# Mutating a minibinder against a DUF1902 protein

The target is a DUF1902 domain-containing protein from *Saccharomonospora*.

Target sequence: MTQQIELMLRFDWGAGPFWVSVDQSISDDYSVEDITEVIAVSEVLLAEIAAWNQRYQQTFDHADPASSGIADPEKQKQWVDEGLQLARRLKYEVGPAVQVTYVPLGGQESIISA

Starting binder: SEVDAREVDEILRRITEEVVELLRSNPDLREQHVNYLVKPALEEYLDPFLRRRLPRRRARIVRRNAKRRVVREVRRRLRAR

Predicted complex (target, then binder):
């Protein structure tokens, strides 16, 4: 039997950025260090996704969580758009058998076409 | 097989209740803290239970699934108010 793997790139504080569902199960989050346990991704792309994710993660203010994030709306949009481009490269690498979805922070998810 | 799903479910239920109470009773804590609050609770209550009963690799799989379940449920309860 062929397993159906669904891979999502989604930001969440202290989690992800990869989320994997197998056979439509509830998805599990994977770090950049852990994702290769389930899906092959090049070291170059992993490093870029890790840096992208860390740039947002590091904005978390534990003393004032409401102030976390990128304050400039234009820079936040640029960061979100970078995530979309990384998801497109991710889709190219994992191929047609793995569905890839990008969930932009503050927006609606979209399935990434090859 | 050597881990009773009912025991795991009970541990997760108690962790969920504890974290929801912390978030509701502490105005300085917000939904964005959920993952940071759940992690130490799992380390204290679930990880020793799994480590005694499962090989490391299987314990890690169960632990990752448990984290996701607790975080999802905490967020659901906070939104239901």
């Amino acid at each position: 039997m062929t397993q159906q793997i669904e891979l999502m790139l989604r930001f969440d504080w202290g989690a992800g950025p990869f989320w994997v569902s197998v056979d439509q199960s509830i998805s599990d989050d994977y770090s950049v260090e852990d994702i290769t346990e389930v899906i092959a991704v090049s070291e170059v792309l992993l490093a870029e996704i890790a840096a992208w994710n860390q740039r947002y993660q590091q904005t978390f203010d534990h003393a004032d969580p409401a102030s976390s994030g990128i304050a400039d709306p234009e820079k936040q949009k640029q960061w979100v758009d970078e995530g979309l481009q990384l998801a497109r490269r991710l889709k190219y690498e994992v191929g047609p058998a793995v569905q890839v979805t990008y969930v932009p922070l503050g927006g609606q998810e979209s399935i990434i076409s090859a | 097989s050597e881990v009773d799903a009912r025991e795991v479910d009970e541990i997760l239920r108690r962790i969920t209740e504890e974290v929801v109470e912390l978030l509701r009773s502490n105005p300085d804590l917000r939904e964005q803290h959920v993952n940071y609050l759940v992690k130490p609770a799992l380390e204290e209550y679930l990880d020793p239970f799994l480590r005694r009963r499962l090989p490391r690799r299987r314990a890690r799989i169960v632990r990752r699934n448990a984290k996701r379940r607790v975080v999802r449920e905490v967020r659901r309860r906070l939104r239901a108010r």

Every structure and binding effect described here is computed, not measured.

## Arg64Phe

In which direction does Arg64Phe push predicted binding?

Result: Downward. In binder helix 3, Arg64 forms salt bridges with target Asp34 and Glu37 and rests against target Asp28 and Tyr30. With phenylalanine, the binder has no reliable placement, plausibly because a neutral ring cannot pair with these acids.

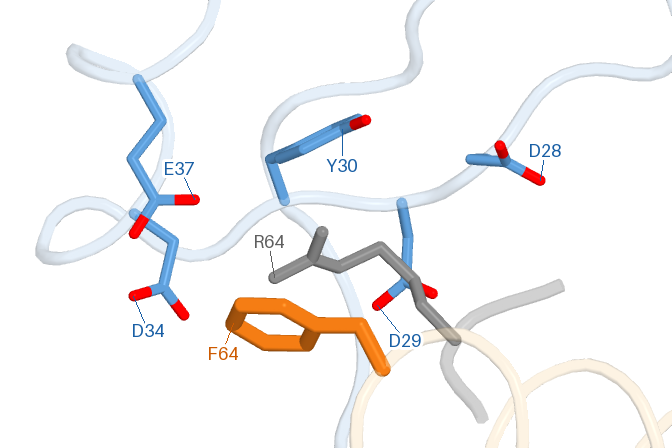
Arg64Phe (old side chain gray, new orange) with target Asp28, Tyr30, Asp34 and Glu37 (blue). Throughout, dashed lines are the polar contacts of just the one model drawn; the discussion ignores those that don't recur across predictions.

## Leu29Tyr

How does the Leu29Tyr variant compare with the incumbent, still the starting design, in predicted affinity?

Result: It comes out ahead and becomes the incumbent. Leucine in this binder loop makes no lasting contact, whereas tyrosine lies against target Pro65. The added contact may help, although binder Asp28 now sits near the like-charged target Asp64.

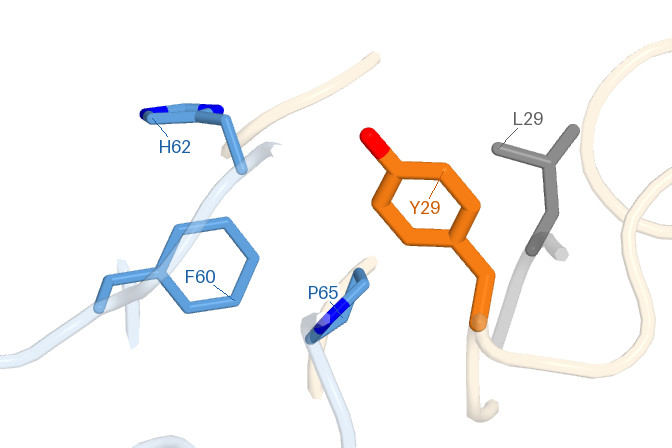
Leu29Tyr with target Phe60, His62 and Pro65.

## Asp28Tyr and Tyr36Trp

Suppose the binder carries Asp28Tyr and Tyr36Trp. Is it predicted to bind more poorly?

Result: Yes. Binder Tyr28 removes the charge beside target Asp64 but only grazes target Ala63 and Pro65. In helix 2, tryptophan keeps tyrosine's packing against target Trp13, Gly14 and Phe60, but loses its His62 contact and hydrogen bonds to Gln57. Neither mutation can be blamed alone.

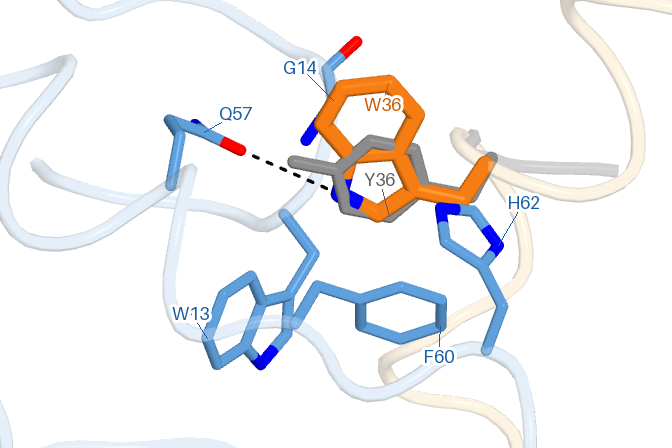
Tyr36Trp with target Trp13, Gln57, Phe60 and His62.

## Tyr36Lys and Arg68Gly

Which way do Tyr36Lys and Arg68Gly together move predicted binding?

Result: It stays about level, and the incumbent remains. Lysine keeps only tyrosine's contacts with target Trp13 and Phe60. Glycine gives up a salt bridge to target Asp28, and binder Arg64 loses its bridge to target Glu37. The mutations could each be neutral, or they could cancel.

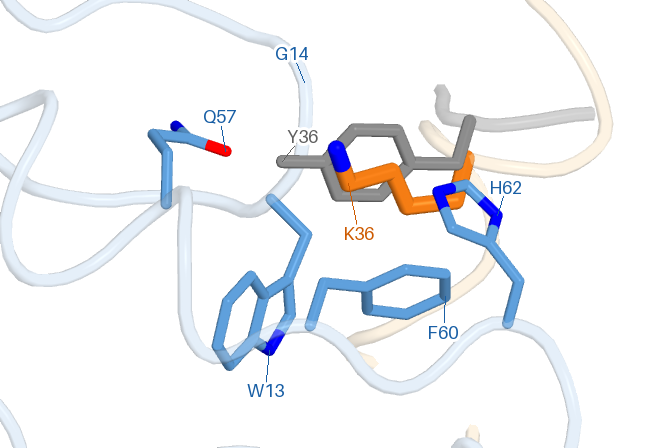
Tyr36Lys with target Trp13, Gln57, Phe60 and His62.

## Arg64Leu and Arg68Glu

How does a variant with Arg64Leu and Arg68Glu compare with the incumbent in computed affinity?

Result: It falls far short. Between them, the arginines pair with target Asp28, Asp34 and Glu37, and their replacement leaves no dependable binding arrangement. Removing two positive charges and adding a negative one probably turns attraction to this acidic surface into repulsion.

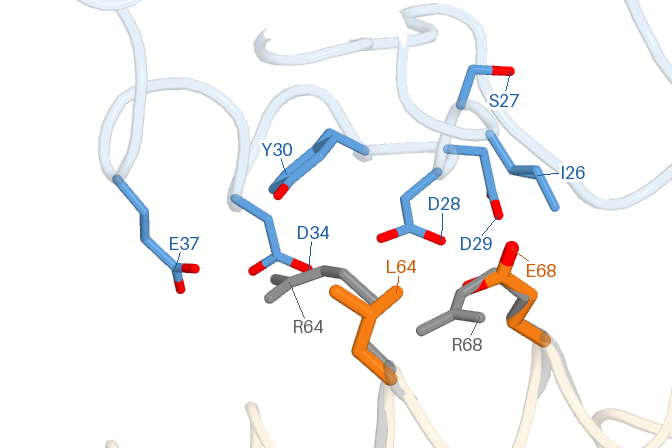
Arg64Leu and Arg68Glu, overlaid on the earlier design's pose, with target Asp28, Asp34 and Glu37.

## Tyr36Gly and Arg68Lys

Suppose Tyr36Gly and Arg68Lys are present. Does modelled binding weaken?

Result: Yes, and the binder's position becomes uncertain. Glycine has no side chain to replace tyrosine's against target Trp13 and Phe60, and may loosen helix 2. Lysine keeps the charge but may not reproduce arginine's bridge to target Asp28. Either could contribute.

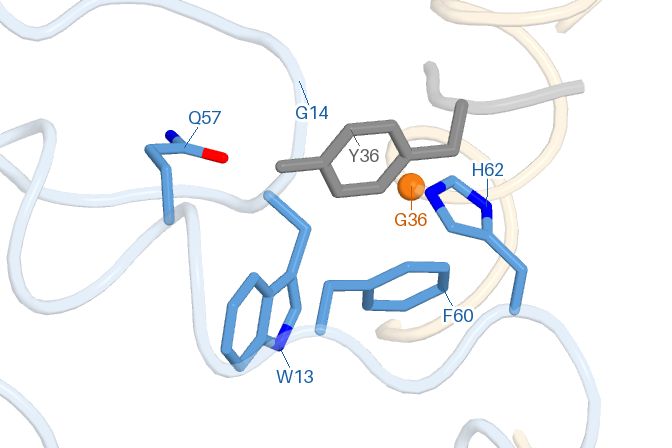
Tyr36Gly with target Trp13, Gln57, Phe60 and His62.

## Arg68Trp

In which direction does Arg68Trp push computed binding?

Result: Downward. No convincing complex emerges. Tryptophan cannot form arginine's salt bridge with target Asp28, which suggests that this pairing matters.

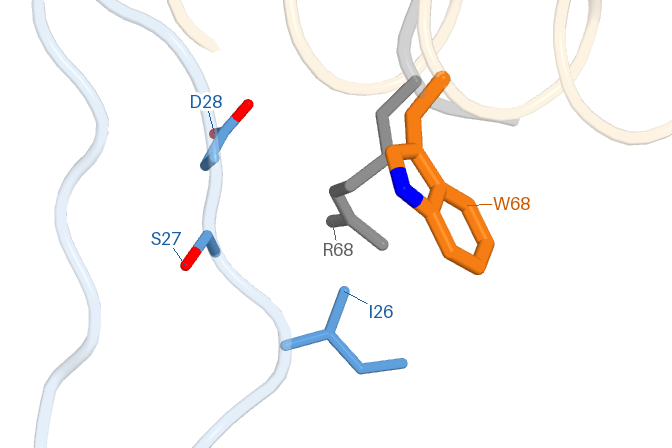
Arg68Trp with target Ile26, Ser27 and Asp28.

## Asn35Thr

Where does the Asn35Thr variant stand against the incumbent in predicted affinity?

Result: Below it. In binder helix 2, Asn35 hydrogen-bonds to the backbone of target Trp13 and nestles against target Gly14 and Ala15. Threonine leaves the docking unresolved, perhaps because its shorter, branched side chain fits this loop poorly.

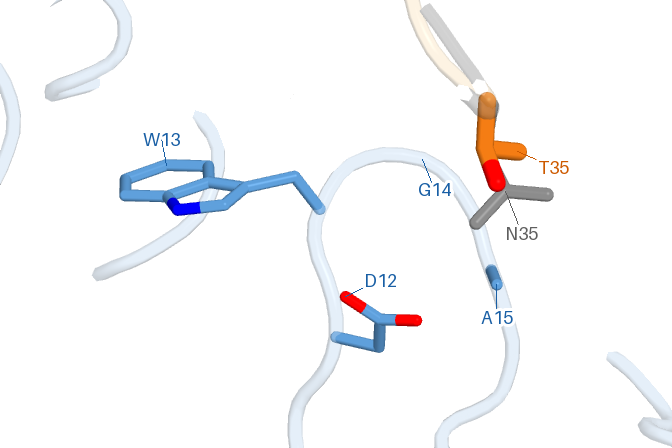
Asn35Thr with target Asp12, Trp13, Gly14 and Ala15.

## Asn35Arg

Suppose the mutation is Asn35Arg instead. Is poorer binding expected?

Result: Yes. Arginine can donate hydrogen bonds, yet the binder finds no trustworthy position. Its side chain may be too long for the spot asparagine occupies against the target backbone.

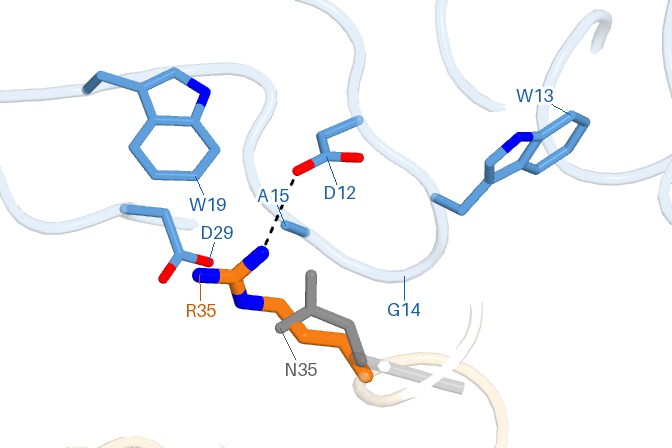
Asn35Arg with target Asp12, Trp13, Gly14, Ala15 and Asp29.

## Arg60Leu

Which way does Arg60Leu shift predicted binding?

Result: Downward. Arg60, in binder helix 3, bridges to target Asp34 and Glu37, while leucine makes no persistent contact. The lost charge pairing is the likely cost.

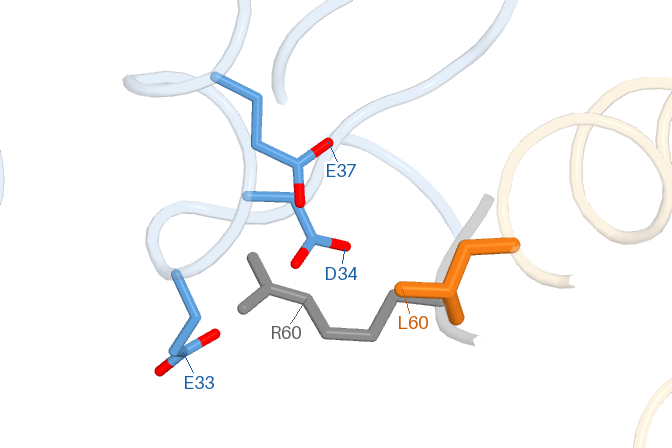
Arg60Leu with target Glu33, Asp34 and Glu37.

## Arg75Phe

How does the Arg75Phe variant compare with the incumbent in modelled affinity?

Result: It matches closely and is not kept. Arginine's salt bridge from helix 3 to target Asp12 disappears, and phenylalanine finds no steady partner. New bridges may compensate: binder Arg68 pairs with target Asp29, and binder Arg72 with target Asp28.

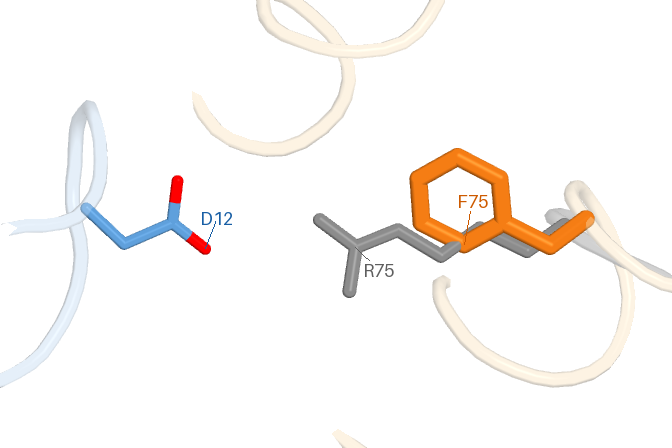
Arg75Phe with target Asp12.

## Tyr29Gln

Suppose Tyr29Gln is present. Does predicted binding suffer?

Result: No, it is about as good as before, and tyrosine stays. Glutamine only brushes target Pro65, so the ring's packing seems dispensable. Binder Asp28 also loses its contact with target Pro65 and its closeness to target Asp64, so reduced repulsion may offset the lost packing.

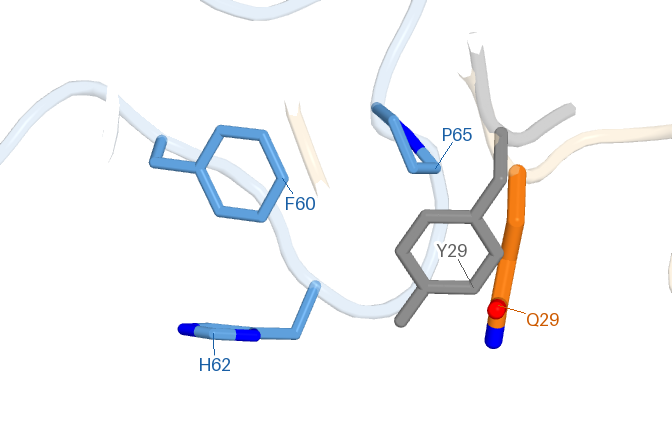
Tyr29Gln with target Phe60, His62 and Pro65.

## Tyr36Lys

In which direction does Tyr36Lys alone push predicted binding?

Result: Upward, and it joins Leu29Tyr in the incumbent. Lysine retains the hydrogen bonds to target Gln57 and the packing against Phe60, while shedding tyrosine's other contacts. Binder Arg64 gains a bridge to target Asp28, but binder Gln32, Asn35 and Arg75 each lose an interaction, so the contacts do not clearly explain the gain. The earlier double mutation now suggests that Arg68Gly cancels this benefit.

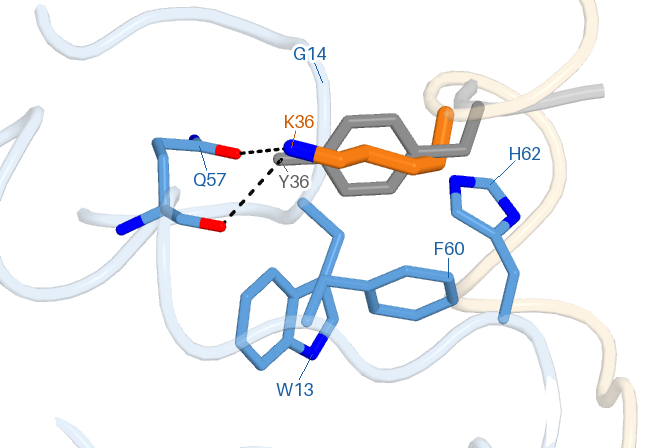
Tyr36Lys with target Trp13, Gln57, Phe60 and His62.

## Asn35Glu

How does the Asn35Glu variant measure up to the new incumbent in computed affinity?

Result: It trails by a wide margin. Asparagine sits against target Gly14 and Ala15, whereas glutamate yields no credible docking. Its extra length, and a negative charge near target Asp12, may both be responsible.

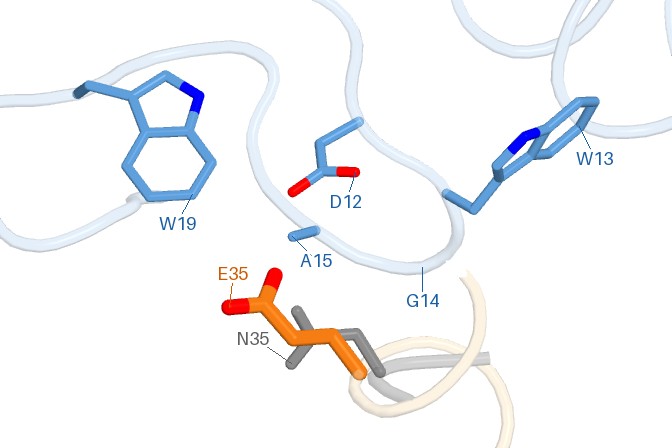
Asn35Glu, overlaid on the earlier design's pose, with target Asp12, Trp13, Gly14 and Ala15.

## Asp28Ser

Suppose the binder carries Asp28Ser. Is it expected to bind more poorly?

Result: No, better, and the mutation is carried forward. Aspartate in this binder loop touches target Pro65 but puts a negative charge near target Asp64. Serine instead hydrogen-bonds to that acid and to the backbone of target Ala66, and the two backbones also bond. Trading repulsion for hydrogen bonds probably outweighs the contacts lost at binder Tyr29 and Lys36.

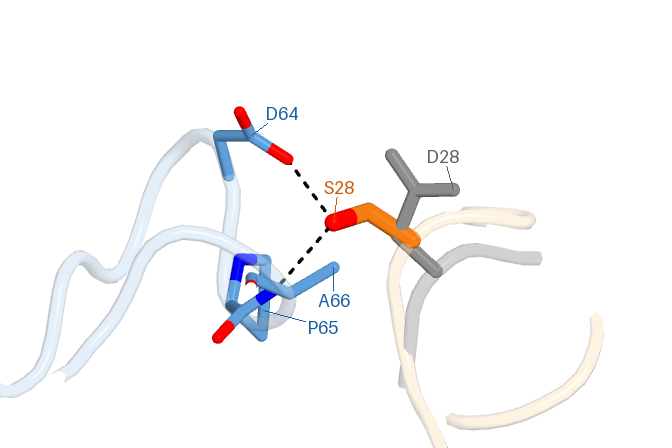
Binder Asp28Ser with target Asp64, Pro65 and Ala66.

## Gln32Arg and Pro40Glu

Which way do Gln32Arg and Pro40Glu together move modelled binding?

Result: Upward, and both helix 2 mutations are kept. Arginine, like glutamine, only skims target Asp12 and Trp13, adding a light touch on Ala66. Glutamate hydrogen-bonds to and lies against target His62, whereas proline has no stable contact. Binder Lys36 also gains packing against target Trp13 and Gly14 and a backbone hydrogen bond with Trp13. Removing proline may let the helix settle differently, but neither mutation is tested alone.

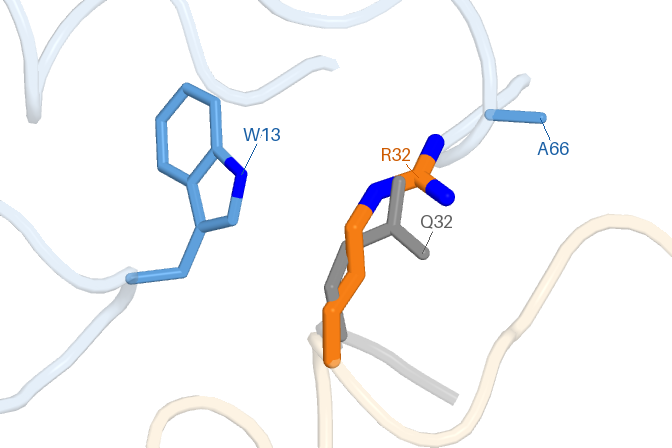
Gln32Arg with target Trp13 and Ala66.

## What this target wants

The best design combines Asp28Ser, Leu29Tyr, Gln32Arg, Tyr36Lys and Pro40Glu. It is predicted to bind far better than the start, with a confidently modelled interface.

Final binder: SEVDAREVDEILRRITEEVVELLRSNPSYRERHVNKLVKEALEEYLDPFLRRRLPRRRARIVRRNAKRRVVREVRRRLRAR

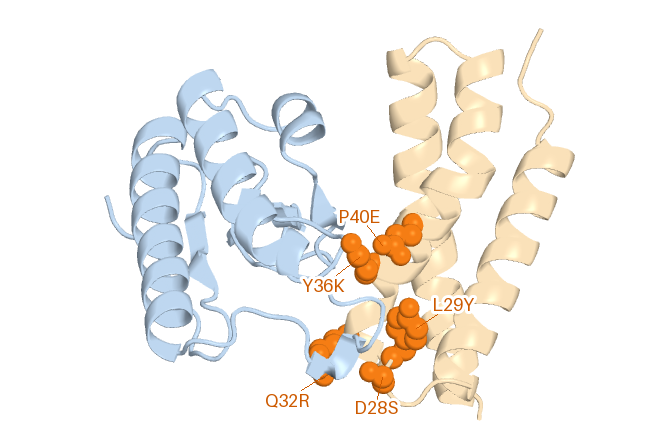
The final complex, with the target pale blue, the binder pale orange and the mutated side chains as orange spheres.

The predictions favor arginines at binder positions 60, 64 and 68, facing target Asp28, Glu33, Asp34 and Glu37. Binder Lys67 also pairs with target Asp29, though no variant tests it, while binder Arg75 appears replaceable.

In helix 2, they favor asparagine at 35 against the target loop around Gly14, and lysine at 36, which joins the untested binder His33 against target Trp13 and Phe60. Binder Arg32 and Glu40 are supported only as a pair. In the binder's preceding loop, a small, neutral hydrogen-bond donor, serine, suits position 28, and either tyrosine or glutamine serves at 29.

They disfavor hydrophobic replacements for the three key arginines, threonine, arginine and especially glutamate at 35, and negative charge beside the target's acids.